Reading an Antibody Interface One Substitution at a Time: Ribosomal Subunit Interface Protein

Target, ribosomal subunit interface protein from Candidatus Harrisonbacteria (possibly one domain of it): MKINIKTKNFDLTPIIKEYVEEKIGSLSKLVEKYGDVIVDVEASKPSMHHNKGDKVFYAEANLDLPNKLLRAENSDFDIYVAINGVKDKLRQEILKYKDQQSDH
Binder, the starting antibody Fv, heavy chain then light chain: VH: QVQLVQSGAEVRKPGASVKVSCKASGDGFSFHRVSWVRQAPGQGLEWMGGIIAIFDIINYAQAFQGRVTITANESTSTAYMELSSLRSEDTAIYYCARTYGEILGLVYWGAGTLVTVSS VL: DIQMTQSPSTLSASIGDRVTITCRASEGIDSRLAWYQQKPGKAPKLLIYKASSLQSGAPSRFSGSGSGTDFTLTISSLQPDDFATYYCQQSKTRLWTFGGGTKLEIK

Here is the predicted structure of the unmutated complex.
């Protein structure tokens, strides 16, 4: 699995990069039979002045699988929760994709 | 390993202000939410507010809005809580506490700072 | 702010008992609930996060359940070390709130 990471409205620091690689990379075993797949991850802080209850951080991942692009997105006031939620949703999309193939 | 070291006990008169510090060791200070939680003698826990330092994202509990100021210095990994217009009811132990990763809970706690407000 | 109501406020139980403490949110908080243990003179300690996930280092006799507005903390077999006050806390929004606490007294 090759993980490409970009950020908007903040710098990609080593601590955030390592966290993305850990969480998204945890999915690699689920897709190992499809070869060296590519996942594009974006994390962003929207340009907003809202700090009451509003979700500040946005994350998304696009996983390129045979004949389908799987997408997950998540927002939260905590950047770690935003990223981890993308991992959880992408895991569910992967499991759904594998079931729809009916032939493993 | 994260440790949160708080400043020492404070005594203040009503109407004054107090500023408590919380110095974090270990990685991740700037990207984790640091919260301030107080506990009056014999009472429960009261969340006062929190800060994510790198983004300057600060939130205050409504009960403290206008009296509390939370700040951070990233270069020293230190958070601050300042409470103004002190009353005797503000006598409490003031804790700093921090998250870890995606865990939406206060994983690391300081030992607390006793603030006594008396004439 | 989301209000958190704990019950009971005080609970007496014997060693070996199954103990249940409840927490109710004033509105839906999904599973964004934490449980803390606090012993006299010490800072609180996180036991449960995300309603049911056991924090590293917490004893396996603690478990959490619930979603939405109604949550429980369960101690499967009460031990002497479990004498403490327990707090729930919601993290649905950026304005966090604690419950009023449940003092657990060992008979």
């Amino acid at each position: 699995m090759k993980i490409n990471i970009k950020t908007k409205n903040f710098d990609l620091t080593p601590i955030i990069k390592e966290y993305v690689e850990e969480k998204i990379g945890s999915l690699s075993k689920l897709v190992e039979k499809y070869g060296d797949v590519i996942v594009d991850v974006e994390a962003s802080k929207p340009s907003m002045h809202h700090n009451k209850g509003d979700k500040v951080f946005y994350a998304e991942a696009n996983l390129d699988l045979p004949n389908k692009l799987l997408r997950a997105e998540n927002s939260d006031f905590d950047i770690y929760v935003a990223i981890n939620g993308v991992k959880d949703k992408l895991r569910q999309e992967i499991l759904k994709y594998k079931d729809q193939q009916s032939d493993h | 390993q994260v440790q949160l070291v708080q400043s020492g006990a404070e005594v203040r008169k009503p109407g004054a202000s107090v500023k408590v510090s919380c110095k974090a060791s270990g990685d991740g200070f700037s990207f984790h939410r640091v919260s301030w939680v107080r506990q009056a003698p014999g009472q429960g826990l009261e969340w006062m507010g929190g800060i994510i330092a790198i983004f300057d994202i600060i939130n205050y509990a409504q009960a403290f809005q206008g009296r509390v100021t939370i700040t951070a210095n990233e270069s020293t990994s230190t958070a601050y809580m300042e409470l103004s217009s002190l009353r005797s009811e503000d006598t409490a132990i003031y804790y700093c506490a921090r998250t870890y990763g995606e865990i939406l809970g206060l994983v690391y706690w300081g030992a607390g700072t006793l603030v006594t407000v008396s004439s | 702010d989301i209000q958190m109501t704990q019950s009971p406020s005080t609970l007496s139980a014997s060693i070996g008992d199954r103990v249940t403490i409840t927490c109710r949110a004033s509105e839906g908080i999904d599973s964004r609930l934490a449980w803390y243990q606090q012993k006299p003179g010490k800072a609180p300690k996180l036991l449960i996060y995300k309603a049911s996930s056991l924090q590293s280092g917490a004893p396996s006799r603690f478990s959490g359940s619930g979603s939405g507005t109604d949550f429980t903390l369960t101690i499967s077999s009460l031990q002497p070390d479990d004498f403490a006050t327990y707090y729930c806390q919601q993290s649905k929004t950026r304005l966090w709130t604690f419950g009023g606490g449940t003092k657990l007294e060992i008979k």

Binder residues are called heavy or light, and all others belong to the target. Numbering runs sequentially along each chain as shown, so it will not match standard antibody schemes. The structures and the outcomes below both come from a model's computed view of the interface; nothing here was measured at the bench.

The site combines a helical face (I15, I16, Y19, K23, I79, Y80, V81, N84) with strand residues F57 and D76 and loop residues F10, T13, K45, F77 and D78. It is largely greasy and aromatic, with a few charges. In the starting design, heavy F31 and H32 in CDR-H1 lay against the helices, F31 touching T13, I15, I16 and Y80, and H32 touching Y80. In CDR-H2, heavy F55 sat among F10, K45 and F57, and heavy I57 also met F57. In CDR-H3, heavy E102 paired with K23, hydrogen-bonded to Y19 and touched Y80, V81 and N84, while heavy L104 rested on F77, D78 and V81. From the light chain, R32 paired with D76 and R94 lay against F77.

Each design below was built from the best design so far and compared with it. Before reading on from each substitution, try to guess how it fared.

Design 1. Heavy E102→P with heavy L104→I, compared with the starting design, was predicted to reduce affinity for the target. Heavy E102 had supplied the salt bridge to K23 and the hydrogen bond to Y19, and L104 had covered F77, D78 and V81. The model gave no dependable placement for either new residue. Proline has no charge to offer K23, which may be part of the reason, but the two substitutions came together and cannot be judged separately. The starting design was kept.

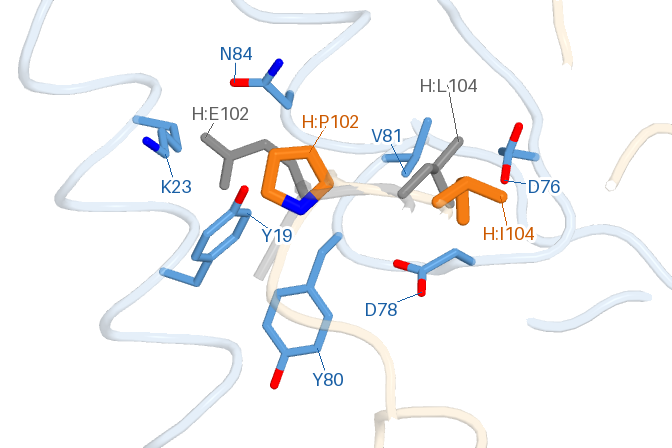
Close-up of heavy E102→P and L104→I near target Y19, K23, D78, Y80 and V81, with the old side chains in gray, the new ones in orange and the target's residues in blue. Dashes in these pictures mark polar contacts in a single prediction; only those that persist from model to model count as bonds in the text.

Design 2. The heavy N59→G variant binds the target about equally, by the model's estimate. Heavy N59 is in CDR-H2, and it had no lasting contact with the target; neither did the glycine. Removing a side chain that touches nothing would be expected to cost little. The substitution was not carried forward.

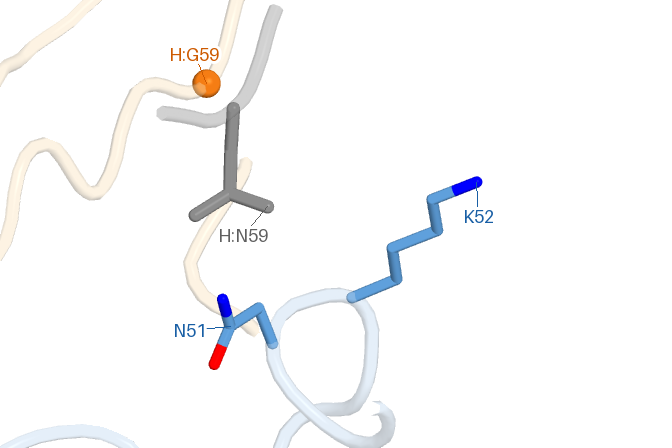
Close-up of heavy N59→G, with target N51 and K52 drawn.

Design 3. With light K92→R in place, the binder was predicted to bind the target as before. Light K92, in CDR-L3, only grazed F77, and so did the arginine, which kept the positive charge. Nearby, the side chain of light R94 gained a hydrogen bond to the backbone of G53, yet the prediction did not move. Like for like at the rim probably changes little. The best design so far stayed as it was.

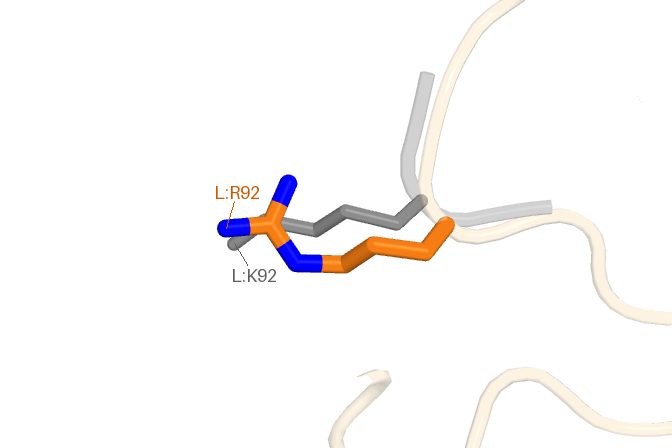
Close-up of light K92→R, where no target residue is close enough to be drawn.

Design 4. The heavy F55→K variant was dropped; it was predicted to bind the target far worse. Heavy F55 had packed its ring against F10, K45 and F57. The model could not place the lysine with any confidence, so no replacement contacts can be read. A likely reason is that a charged chain gives up the aromatic surface that suited this greasy patch. Heavy F55 remained.

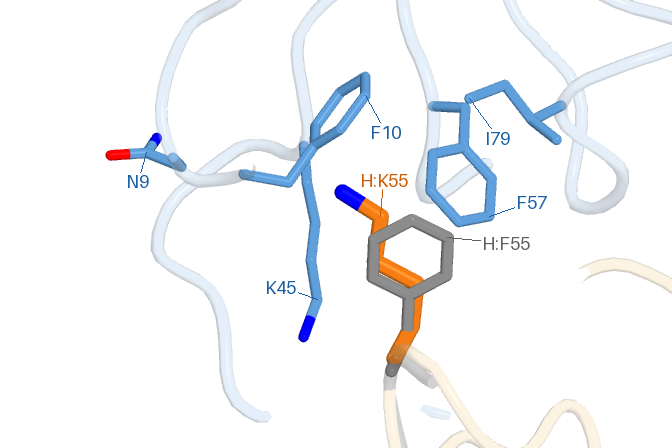
Close-up of heavy F55→K, laid onto the earlier design's pose, near target F10, K45, F57 and I79.

Design 5. Heavy N59→F, compared with the best design so far, was predicted to reduce affinity for the target by a large margin. The asparagine had no lasting contact to lose, and the phenylalanine's position was left unresolved, so the contacts do not explain the result. Since glycine was tolerated here, the trouble probably lies in what phenylalanine adds, perhaps its bulk. Heavy N59 was kept.

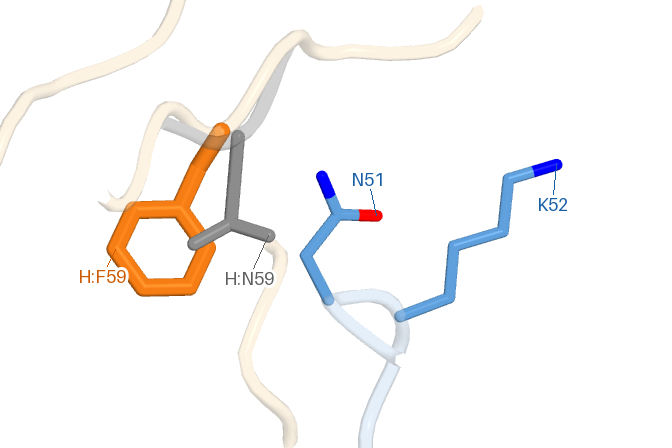
Close-up of heavy N59→F, laid onto the earlier design's pose, with target N51 and K52 drawn.

Design 6. The heavy H32→T variant binds the target worse, according to the prediction. Heavy H32, in CDR-H1, had rested against Y80 on the target's helix. Threonine is smaller and has no ring, so it probably offers the tyrosine less to lie against, though the model did not settle on a position for it. Heavy H32 stayed.

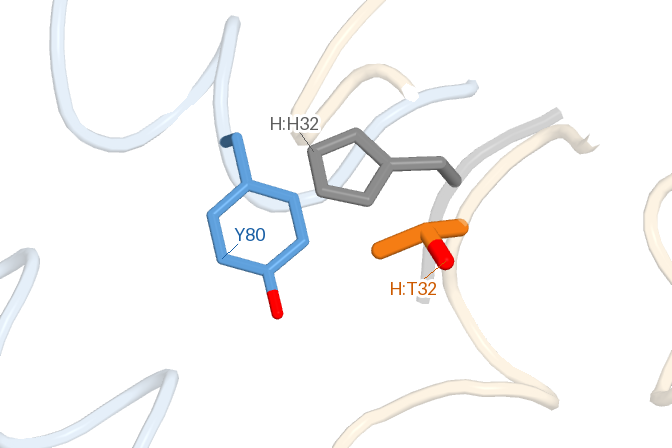
Close-up of heavy H32→T beside target Y80.

Design 7. With heavy E102→V in place, the binder was predicted to bind the target less readily. The glutamate's salt bridge to K23 and hydrogen bond to Y19 were at stake, along with its contacts to Y80, V81 and N84. Valine's side chain can make neither polar interaction, which probably accounts for the loss; its own placement was uncertain. The glutamate was retained.

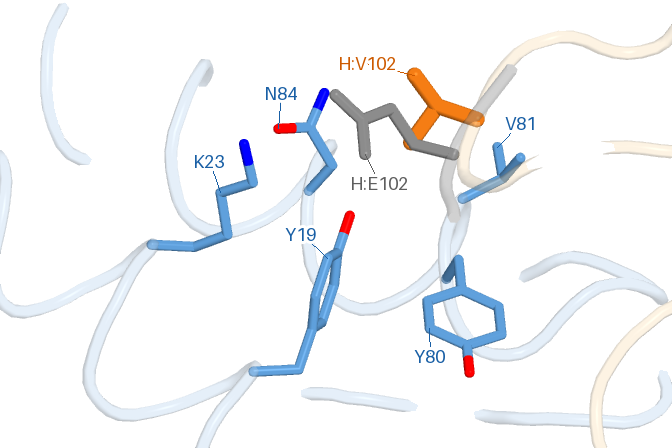
Close-up of heavy E102→V near target Y19, K23, Y80, V81 and N84.

Design 8. The heavy L104→F variant was dropped; it was predicted to bind the target far worse. Heavy L104, in CDR-H3, had nestled against F77, D78 and V81. Phenylalanine is also hydrophobic, so greasiness alone cannot be the issue; its larger, flat ring may simply fit poorly where leucine sat. The model offered no trustworthy pose to check this against. Heavy L104 remained.

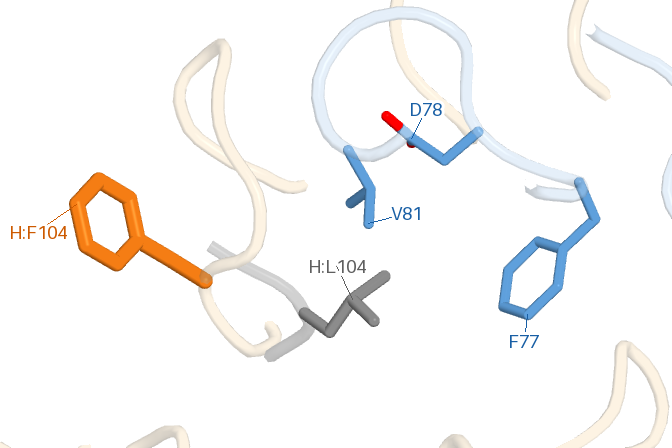
Close-up of heavy L104→F, laid onto the earlier design's pose, near target F77, D78 and V81.

Design 9. Heavy E102→I, compared with the best design so far, was predicted to reduce affinity for the target, and strongly. Isoleucine, like valine, cannot form the salt bridge to K23 or the side-chain hydrogen bond to Y19 that the glutamate made. That shared lack of polar chemistry is the likely reason, although the new residue was not reliably positioned. Why isoleucine fared worse than valine is not shown by the contacts. The glutamate stayed again.

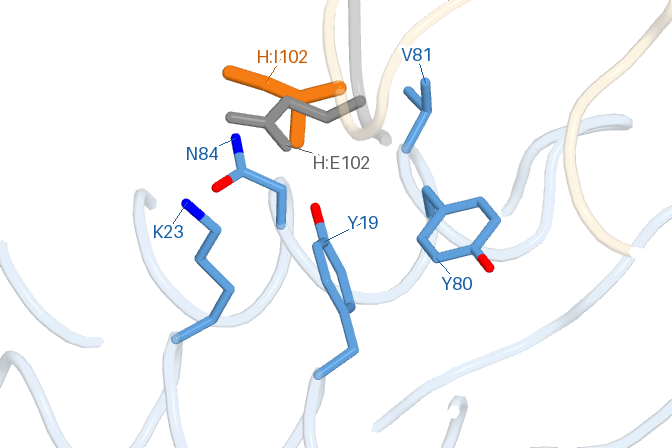
Close-up of heavy E102→I near target Y19, K23, Y80, V81 and N84.

Design 10. The light R94→E variant binds the target better, if the prediction holds. Light R94, in CDR-L3, had lain against F77, and the glutamate kept that same contact while reversing the charge from positive to negative. No new partner appeared, so the contacts do not explain the gain. This substitution was carried forward, and the best design so far now had light E94.

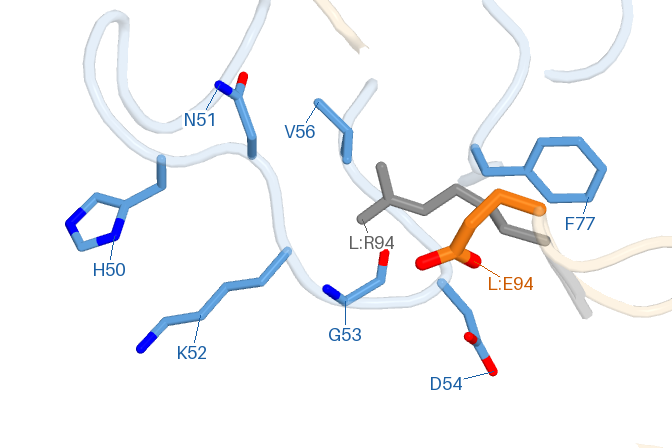
Close-up of light R94→E near target F77, with H50, N51, K52, G53, D54 and V56 also drawn.

Design 11. With heavy F55→N in place, on top of light E94, the binder was predicted to bind the target far less readily. Here heavy F55 touched F10, K45, F57 and also I79. Asparagine is small and polar, and it probably cannot cover those hydrophobic residues as a ring does; the model gave it no firm position. Heavy F55 was kept.

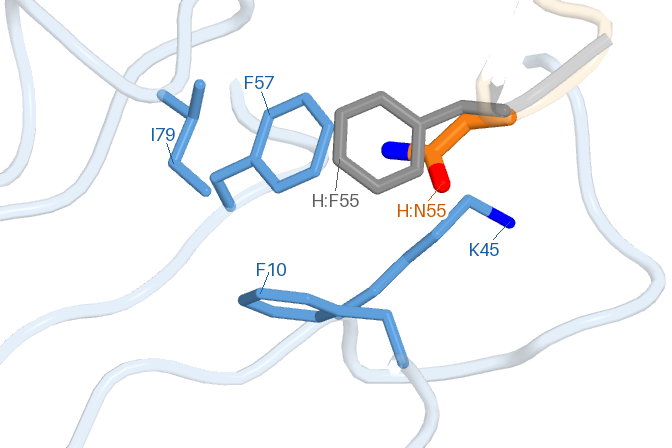
Close-up of heavy F55→N, laid onto the earlier design's pose, near target F10, K45, F57 and I79.

Design 12. The heavy E102→I variant, now tried alongside light E94, was dropped; it was again predicted to bind the target far worse. The glutamate still made its salt bridge to K23 and its hydrogen bond to Y19, and isoleucine still had no polar group to replace them. The light-chain change evidently did not make up for that in the model. Heavy E102 remained.

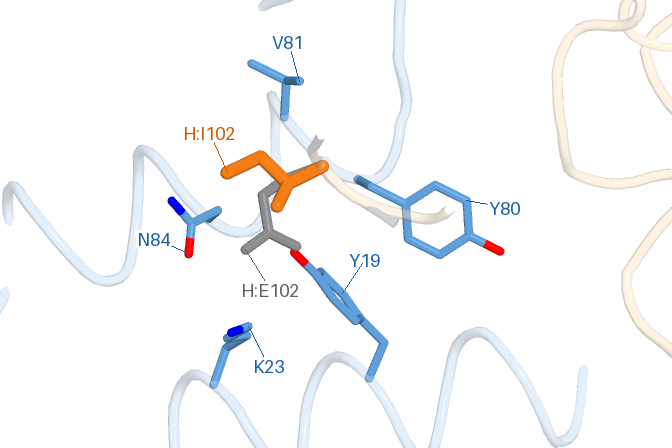
Close-up of heavy E102→I, in the design with light E94, near target Y19, K23, Y80, V81 and N84.

Design 13. Heavy T99→K with heavy G101→N, compared with the best design so far, was predicted to enhance affinity for the target. Both lie in CDR-H3. Heavy T99 had made no lasting contact, whereas K99 formed a salt bridge with D78. Heavy G101 had only skimmed D78 and Y80, whereas N101 lay against Y19 and Y80. The new contacts plausibly help, but the pair was never split, so neither can claim the gain. Both were carried forward.

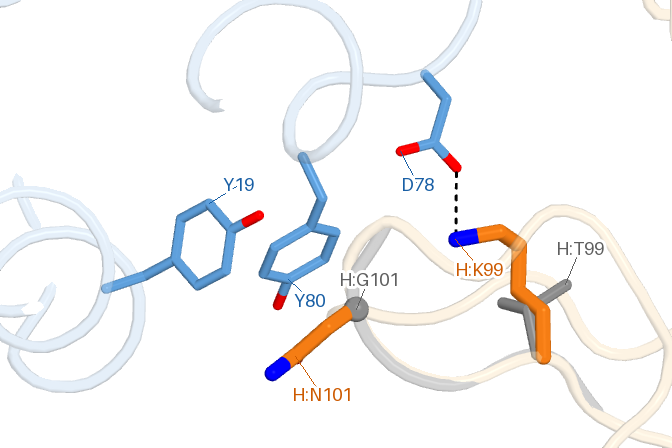
Close-up of heavy T99→K and G101→N near target Y19, D78 and Y80.

Design 14. The heavy F55→N variant, retried with the new CDR-H3 residues present, binds the target far worse, as predicted by the model. This time the asparagine could be placed, and it kept contact with K45 alone; F10, F57 and I79 were lost. That agrees with the idea that this spot needs hydrophobic surface. Heavy F55 stayed in the best design so far.

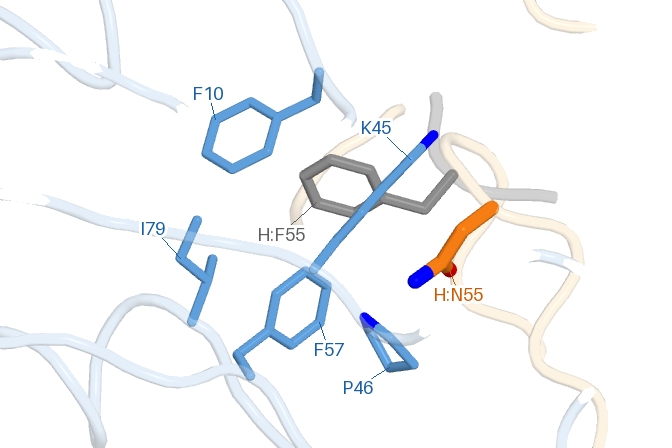
Close-up of heavy F55→N, in the design with heavy K99 and N101, near target F10, K45, F57 and I79.

Design 15. With heavy F31→E in place, the binder was predicted to bind the target more readily. Heavy F31 had rested on T13 and I15. The glutamate touched T13, I15 and I16, hydrogen-bonded to T13, and made a backbone hydrogen bond to Y80. Elsewhere, heavy D27 met I15, the backbone of heavy F55 bonded to K45, and heavy E102 now also packed against Y19. A polar side chain can bond to T13 where phenylalanine's cannot, which may contribute. The substitution was carried forward.

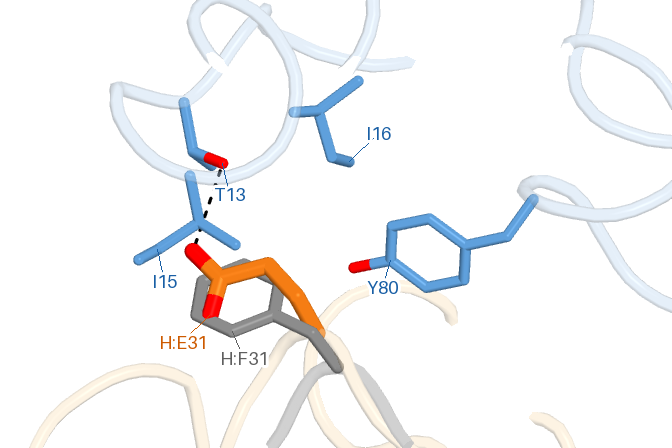
Close-up of heavy F31→E near target T13, I15, I16 and Y80.

The overall best is therefore this last design, carrying heavy F31→E, T99→K and G101→N with light R94→E. It was predicted to bind far better than the starting design, and its modelled interface is a confident one.

Final design, heavy chain then light chain: VH: QVQLVQSGAEVRKPGASVKVSCKASGDGFSEHRVSWVRQAPGQGLEWMGGIIAIFDIINYAQAFQGRVTITANESTSTAYMELSSLRSEDTAIYYCARKYNEILGLVYWGAGTLVTVSS VL: DIQMTQSPSTLSASIGDRVTITCRASEGIDSRLAWYQQKPGKAPKLLIYKASSLQSGAPSRFSGSGSGTDFTLTISSLQPDDFATYYCQQSKTELWTFGGGTKLEIK

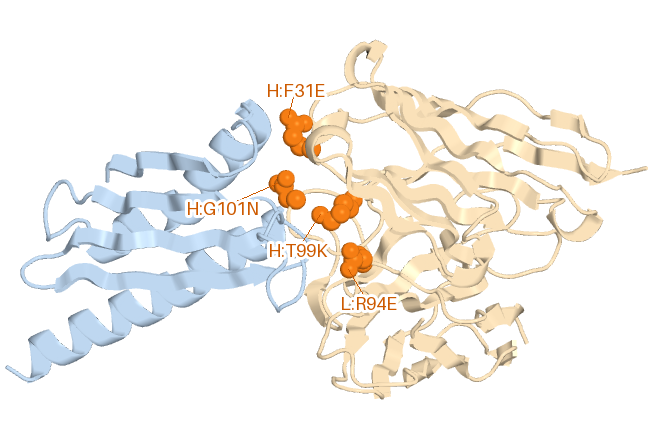
The whole final complex, with the target in pale blue, the binder in pale orange and the side chains that differ from the start as orange spheres.

What does this target want from a binder? The predictions favor an aromatic side chain at heavy 55, set against F10, F57 and I79; lysine and asparagine both failed there in the model. They favor an acid at heavy 102, facing K23 and Y19, and speak against valine and isoleucine, with proline doubtful because it was tested only in a pair. At heavy 104 leucine is the safest choice: phenylalanine did badly, and isoleucine was seen only beside that proline. Histidine at heavy 32 suits Y80 better than threonine does.

Around this core, glutamate is favored at heavy 31, near T13, and at light 94, though the reason for the second is unclear. Lysine at heavy 99, opposite D78, and asparagine at heavy 101, against Y19 and Y80, are favored as a pair. Heavy 59 tolerates glycine but not phenylalanine, so bulk is best avoided there, and light 92 seems indifferent between lysine and arginine. Heavy I57 against F57 and light R32 with D76 persist in the final model, but neither was varied, so their importance remains open.